Mutations in a minibinder against a YfiR family protein

The binder covers a largely helical surface of a YfiR family protein from Pseudomonadota, with neighbouring strands and loops along its edges. Leucine and phenylalanine side chains give this surface a hydrophobic patch, and glutamates and arginines lie around it.

Target sequence: MQSGPLMRRVVATLALSLAAAAGARAQALLAGEQELKVAFVYRIALFVEWPADSLPAGAPFQICSVGSDPAWATAFAMLDGRKVQGHALAPVRQLARGDEPRGCHVLFVPEREGRKPPPPQPGLLTVGEGEAFVAAGGMVGFVRDGANLRFDIHRDATTRAQLRLPSELLKVARNVIDGGARP

Starting binder, 67 residues: MDLKKLALKMVNLTGNEEARKELLEKHKNGELTIEDTRKFWYKSFPPMAKFFEDEFEEEMKEEEEKQ

The predicted pose of the binder on its target:
């Protein structure tokens, strides 16, 4: 069978369709992982014990994210209309690098931002990506264990921020770091 | 939170091919329940799925109330 103009058009169409499908699957995998992490941040916030003066009655709950990547803003929008411990969840606030996390209850630091966690502050939960985040004093860090998404916890850092994480979270963490040095 | 919607968005993150296939088949057939979603989470992300148990229980109760 010889290739004709029709055969070449069919082959080219199939090749373009396969490339588009591969790109769409890569985008879906990334978006799914970002949304899974956001869902987990939300679940953690539901069960954290916050210092009384950091979350007064009537105040909104504020998640902040470092950087301007619209994909993270889109992922956090999944939480719109929800509440954290009776407090209305404000839309995520994206911070420039170097901004003070003023008014934040959660500071999320994407790995691409390359930022070290701030020192522990009362009432601020820090969450990041990669093993280096928790090693540098971050409180919760998403890590990969093969195909599985896991997380590490720096318990000493949470105590310094006057936060108490639920024991059920500690039991399912990959690693819990106690007294690890980190200014 | 819509745990069914989230599971479908992250269906390709599982390393468990059987869990992925089952979730997609039930969704295609209009048969996907919160219990099926819970099974997918436990097969795919066991440590994290356990942390969501209260949310699964809440959504299962809501699902039953609509029947």
């Amino acid at each position: 069978m010889q290739s004709g103009p029709l055969m070449r058009r069919v082959v080219a169409t199939l090749a373009l369709s396969l490339a588009a499908a591969a790109g769409a699957r890569a985008q879906a995998l990334l978006a799914g992982e970002q949304e899974l992490k956001v869902a987990f941040v939300y679940r953690i916030a539901l069960f954290v014990e916050w210092p009384a003066d950091s979350l007064p009655a009537g105040a909104p709950f504020q998640i902040c994210s470092v950087g301007s990547d619209p994909a993270w803003a889109t992922a956090f929008a999944m939480l719109d209309g929800r509440k954290v411990q009776g407090h209305a969840l404000a839309p995520v606030r994206q911070l420039a690098r170097g901004d003070e996390p003023r008014g934040c209850h959660v500071l999320f630091v994407p790995e691409r931002e390359g930022r070290k966690p701030p020192p522990p502050q009362p009432g601020l939960l820090t969450v990041g990506e990669g093993e280096a985040f928790v090693a540098a004093g971050g409180m919760v860090g998403f890590v990969r264990d093969g195909a599985n998404l896991r997380f590490d916890i720096h318990r000493d850092a949470t105590t310094r921020a006057q936060l108490r994480l639920p024991s059920e979270l500690l039991k399912v963490a990959r690693n819990v770091i106690d007294g690890g040095a980190r200014p | 939170m819509d745990l069914k919607k989230l599971a479908l968005k992250m269906v390709n993150l599982t390393g468990n091919e059987e869990a992925r296939k089952e979730l997609l088949e039930k969704h295609k057939n209009g048969e996907l329940t919160i219990e099926d979603t819970r099974k997918f989470w436990y097969k795919s992300f066991p440590p994290m799925a356990k942390f969501f148990e209260d949310e699964f229980e809440e959504e299962m109760k809501e699902e039953e109330e609509k029947q």

All structures here are predicted, and the outcomes come from scoring their interfaces rather than from measurement. The binder meets the target mainly through its N-terminus, helix 1 and the stretch from helix 3 into helix 4. Each variant carries one mutation in the binder and is compared with the parent sequence, meaning the best design up to that point.

1. Phenylalanine 52 to tryptophan, in helix 4, leaves predicted binding about the same. Either ring lies against target Ala39, Phe40 and Arg43. Nearby contacts shift: binder Trp41 reaches target Phe40, binder Met48 reaches target Arg150, and binder Phe51 trades target Pro166 for Val172, while binder Glu55 loses its salt bridge to target Arg43. These changes may cancel out, and Phe52 stays.

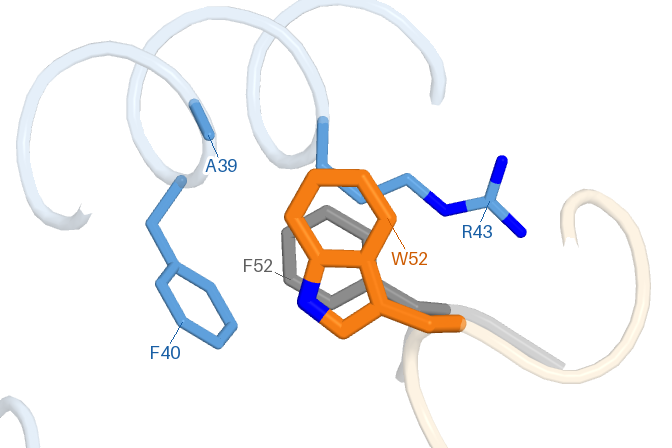
Binder phenylalanine 52 (gray, old) to tryptophan (orange, new), with target Ala39, Phe40 and Arg43 in blue. Throughout, dashed lines are the polar contacts of just the one model drawn; the text follows the consensus of the predictions, so the two can differ.

2. Methionine 10 to leucine, in helix 1, scores about level with the parent sequence. Both side chains rest on target Gly32 and Leu36. A branched hydrophobic residue apparently does the same job as a flexible one of similar volume, and the mutation is not carried forward.

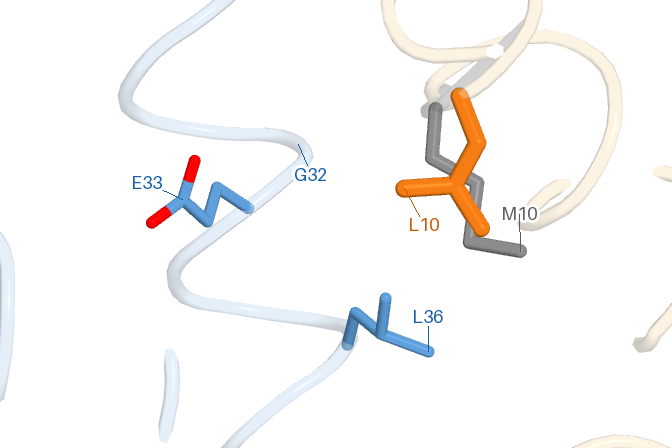
Binder methionine 10 to leucine, with target Gly32, Glu33 and Leu36.

3. Methionine 1 to glutamate, at the N-terminus, gives a predicted loss. The methionine lies against target Ala39, Tyr42 and Arg82, whereas the variant cannot be placed reliably on the target. The likely cost is putting a carboxylate where a nonpolar chain covers an alanine and an aromatic ring, even with an arginine nearby. Met1 is retained.

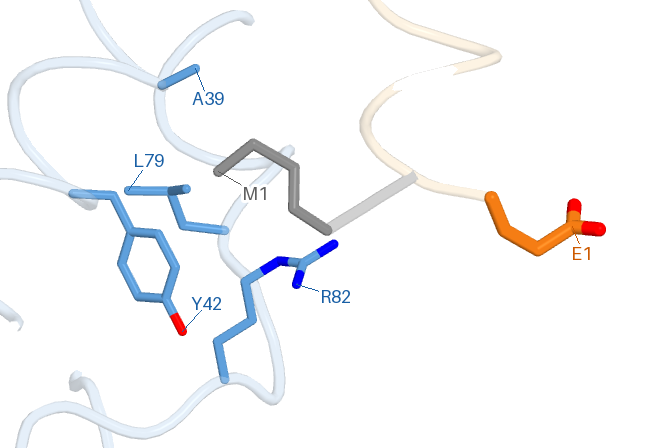
Binder methionine 1 to glutamate, laid onto the earlier design's pose, with target Ala39, Tyr42, Leu79 and Arg82.

4. Methionine 48 to phenylalanine, in helix 4, makes no appreciable difference to the score. Methionine touches target Leu36 and Phe40. The ring keeps Phe40, gives up Leu36 and extends to the target's strand residues Phe142, Leu149, Arg150 and Phe151. The contacts do not explain why this broader reach earns nothing, and the parent sequence keeps Met48.

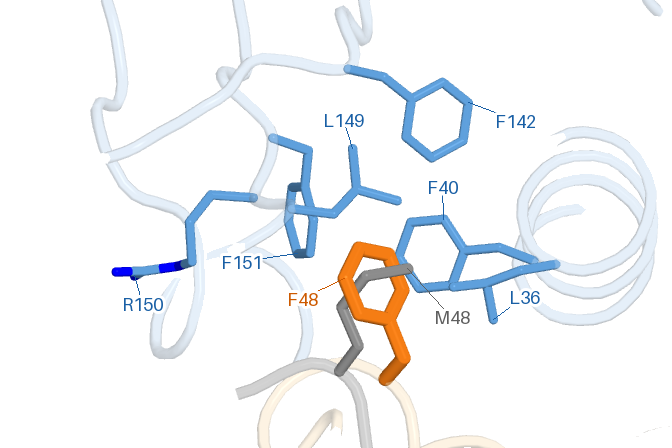
Binder methionine 48 to phenylalanine, with target Leu36, Phe40, Phe142, Leu149, Arg150 and Phe151.

5. Leucine 6 to histidine, in helix 1, makes a poorer predicted binder. Leucine leans on target Glu35, presumably along the nonpolar part of that side chain, and with histidine the arrangement of the complex becomes uncertain. A flat, polar ring may be a poor substitute for aliphatic packing here, so Leu6 remains.

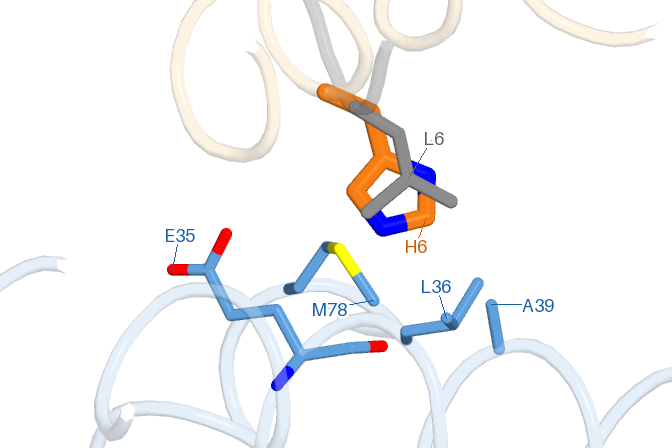
Binder leucine 6 to histidine, with target Glu35, Leu36, Ala39 and Met78.

6. Glutamate 55 to arginine, in helix 4, is inferior by the score. The glutamate forms a salt bridge with target Arg43, and no dependable binding geometry emerges once the charge is reversed. Replacing an attraction with two facing positive charges is the probable cause. The mutation is dropped.

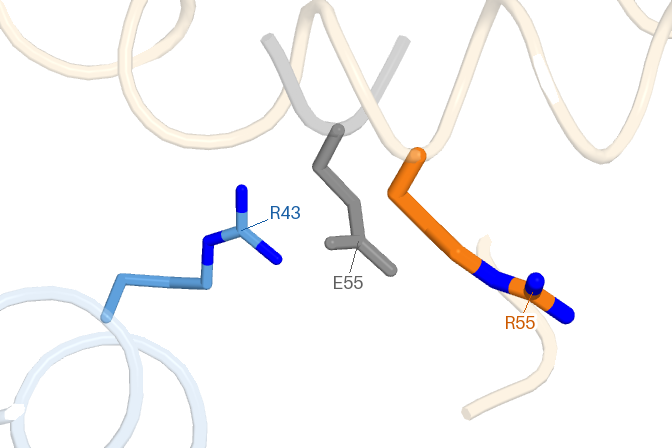
Binder glutamate 55 to arginine, with target Arg43.

7. Aspartate 54 to leucine, also in helix 4, brings a predicted loss. The aspartate only grazes target Arg43 and Phe47, yet the leucine variant has no well-defined position on the target. Direct contacts do not account for this, although a negative charge near Arg43 could help at a distance. Asp54 is kept.

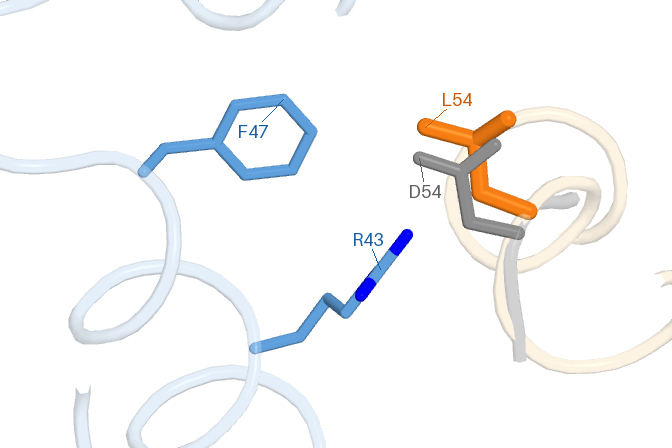
Binder aspartate 54 to leucine, with target Arg43 and Phe47.

8. Phenylalanine 52 to leucine yields a poorer predicted binder. The ring sits against target Ala39, Phe40 and Arg43, and without it the modelled complex is unreliable. Since tryptophan is tolerated here, the position seems to need a large aromatic face, which the smaller aliphatic leucine cannot supply. The parent sequence is unchanged.

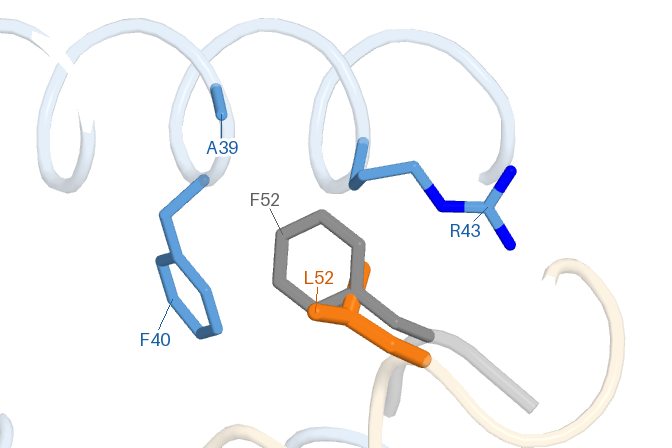
Binder phenylalanine 52 to leucine, with target Ala39, Phe40 and Arg43.

9. Glutamate 55 to aspartate is roughly neutral by the score. The shorter acid still pairs with target Arg43. Binder Met48 picks up target Arg150 and Val172, while binder Phe51 gains Val172 and leaves target Ile44 and Pro166. Taken with the arginine variant, this suggests that charge matters more than length at position 55. Glu55 stays.

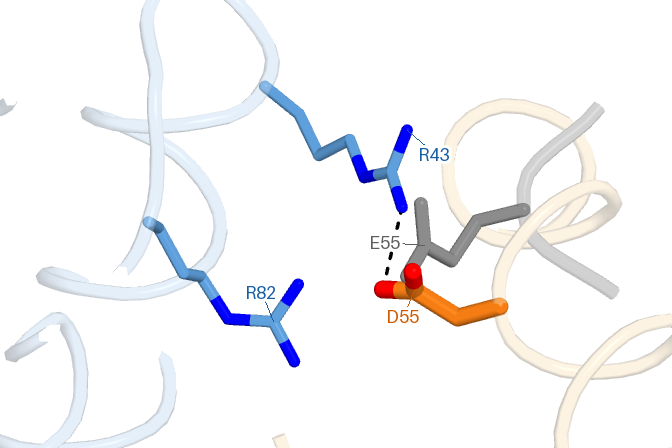
Binder glutamate 55 to aspartate, with target Arg43 and Arg82.

10. Glycine 15 to proline, in the loop after helix 1, produces a predicted gain. Glycine hardly reaches Ala147 in a target loop, whereas the proline ring settles against it. Elsewhere, binder Phe51 loses contact with target Pro166. Proline adds nonpolar surface and restricts the backbone, and either effect could contribute. Pro15 enters the parent sequence.

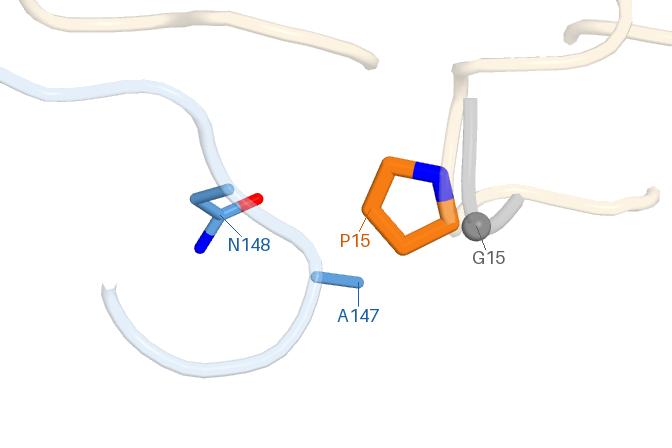
Binder glycine 15 to proline, with target Ala147 and Asn148.

11. Methionine 1 to leucine leaves the score essentially where it is. In the current parent sequence, methionine contacts target Ala39 and Tyr42; leucine holds on to Ala39 and exchanges Tyr42 for target Met78. Set beside the glutamate result, this points to a need for hydrophobic character with some freedom of shape. Met1 remains.

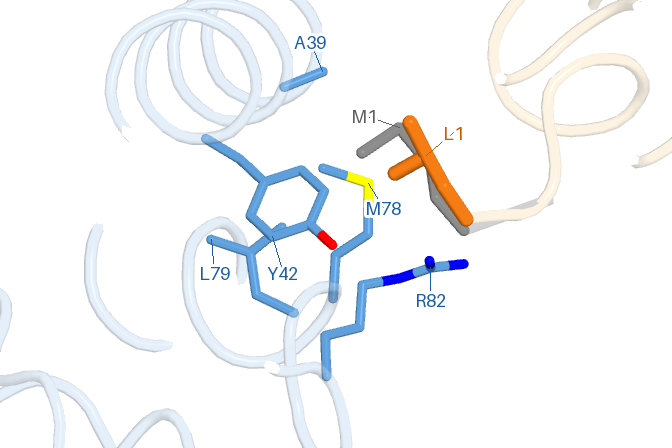
Binder methionine 1 to leucine, with target Ala39, Tyr42, Met78, Leu79 and Arg82.

12. Lysine 9 to tyrosine, in helix 1, is inferior by the score. Lysine both lies along target Glu35 and forms a salt bridge with it. Tyrosine instead meets target Gly32, and binder Trp41 gains a contact with target Phe40. The new packing apparently fails to repay the lost charge pair, so Lys9 is retained.

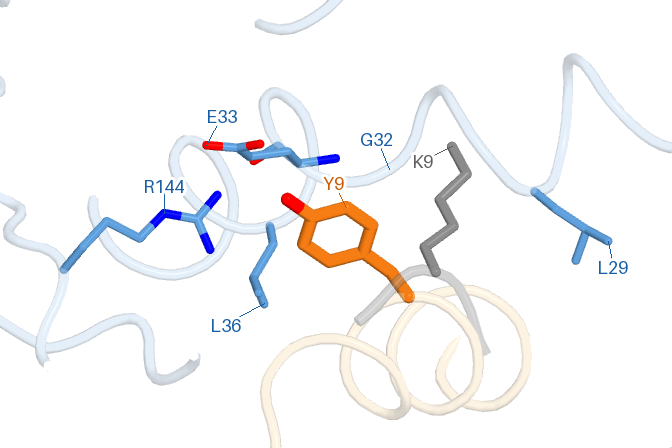
Binder lysine 9 to tyrosine, the old binder laid onto the new pose, with target Leu29, Gly32, Glu33, Leu36 and Arg144.

13. Methionine 10 to alanine makes a better predicted binder. Methionine touches target Gly32 and Leu36, while alanine has no consistent contact with the target, so the contacts alone do not explain the result. Given that leucine scores like methionine, one possibility is that both crowd this spot and a small residue lets helix 1 sit more comfortably. Ala10 is carried forward with Pro15.

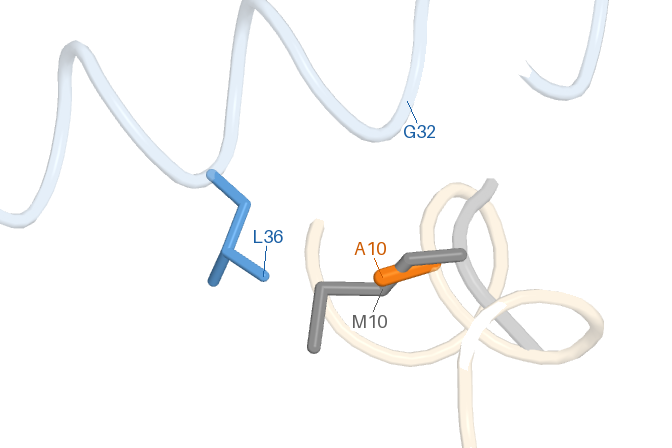
Binder methionine 10 to alanine, with target Gly32 and Leu36.

14. Proline 47 to aspartate, in the loop leading into helix 4, is superior by the score. Proline rests against target Arg150 and Val172. Aspartate keeps the Val172 contact and makes a salt bridge with Arg150, although binder Phe51 loses its packing against target Arg43. The new charge pair is the most plausible source of the improvement, and Asp47 joins the parent sequence.

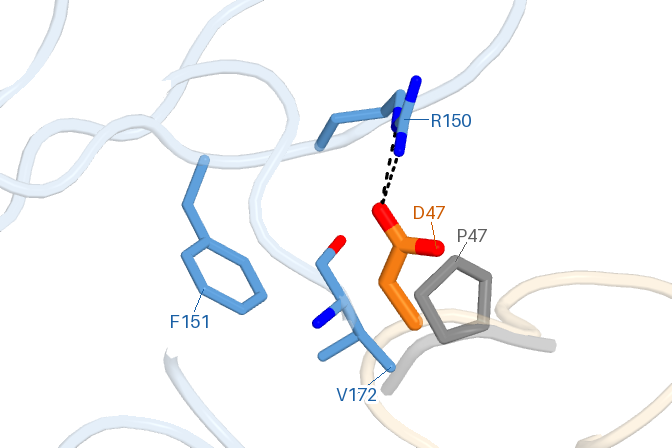
Binder proline 47 to aspartate, with target Arg150, Phe151 and Val172.

15. Leucine 13 to alanine, in helix 1, causes a large predicted loss. Leucine spans target Glu33 and Leu36, whereas alanine reaches neither and touches only target Gly32. The leucine probably anchors this end of the helix, and removing it may leave a gap. The same trimming that helps one turn away, at position 10, is costly here, and Leu13 stays.

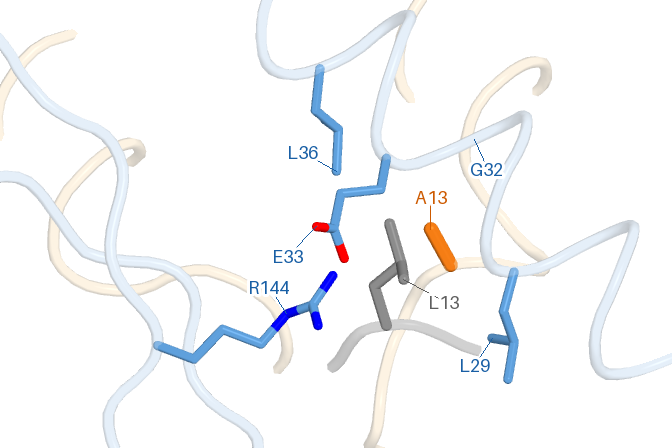
Binder leucine 13 to alanine, with target Leu29, Gly32, Glu33, Leu36 and Arg144.

16. Tryptophan 41 to phenylalanine, in helix 3, gives a predicted gain. Tryptophan presses on target Leu36, which the smaller ring only brushes. Meanwhile binder Leu6 gains contact with Leu36, and binder Met48 reaches target Phe142. Less bulk at position 41 may allow other side chains to close in on the target. Phe41 is adopted.

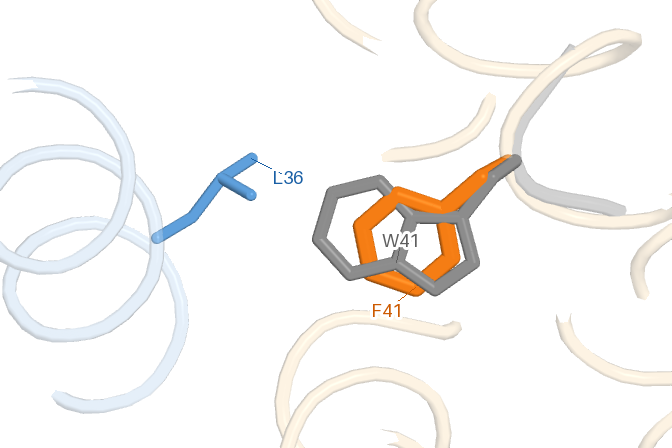
Binder tryptophan 41 to phenylalanine, with target Leu36.

17. Phenylalanine 45 to tryptophan, in the loop after helix 3, brings no clear change in predicted binding. Both rings contact target Leu36. Binder Pro15 gains target Asn148, but binder Leu13 loses Leu36 and binder Met48 loses target Phe142. The larger ring seems to redistribute packing without improving it, and Phe45 is kept.

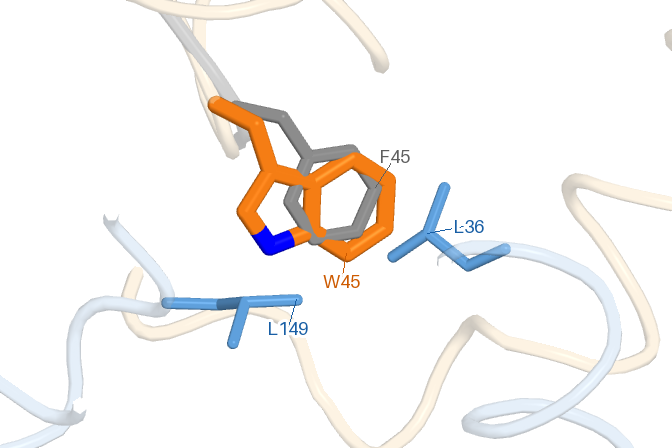
Binder phenylalanine 45 to tryptophan, with target Leu36 and Leu149.

The best design overall is variant 16, which combines methionine 10 to alanine, glycine 15 to proline, tryptophan 41 to phenylalanine and proline 47 to aspartate. It is a far better predicted binder than the starting sequence, and its interface is modelled with confidence.

Final binder: MDLKKLALKAVNLTPNEEARKELLEKHKNGELTIEDTRKFFYKSFPDMAKFFEDEFEEEMKEEEEKQ

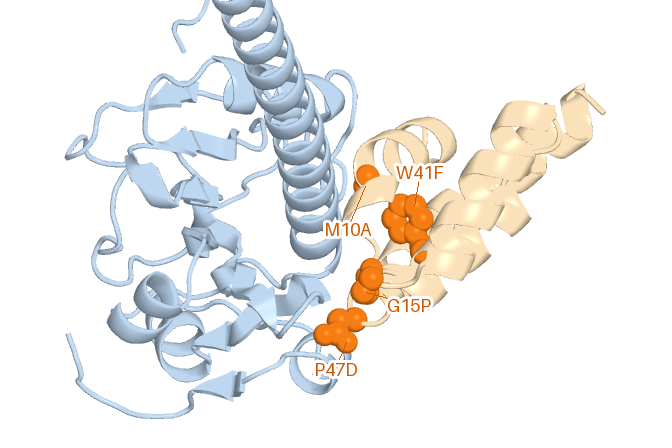
The whole final complex, with the target pale blue, the binder pale orange and the side chains that differ from the start as orange spheres.

Against this target, the predictions favor a hydrophobic centre built around target Leu36 and Phe40. From helix 4, binder Met48, Phe51 and Phe52 converge on Phe40, and Phe51 also makes a backbone hydrogen bond with target Arg43. Position 52 does best with an aromatic ring, while position 48 accepts methionine or phenylalanine. Binder Leu6, Leu13 and Phe45 gather around target Leu36, with the bulk of Leu13 especially important. At the edges, the predictions favor a hydrophobic residue at binder position 1 against target Ala39, and proline at position 15 against target Ala147.

Around that centre, they favor complementary charges: binder Lys9 with target Glu35, binder Asp47 with target Arg150, and an acid at binder position 55 with target Arg43. The final model also pairs binder Glu55 with target Arg82 and binder Lys50 with target Glu168, though position 50, like 51, is never varied.

The changes to avoid, by the score, are glutamate at binder position 1, histidine at 6, tyrosine at 9, alanine at 13, leucine at 52 or 54, and arginine at 55. Extra bulk at 45, 48 or 52 brings no predicted benefit, and at positions 10 and 41, both beside target Leu36, the predictions prefer the smaller side chains, alanine and phenylalanine respectively.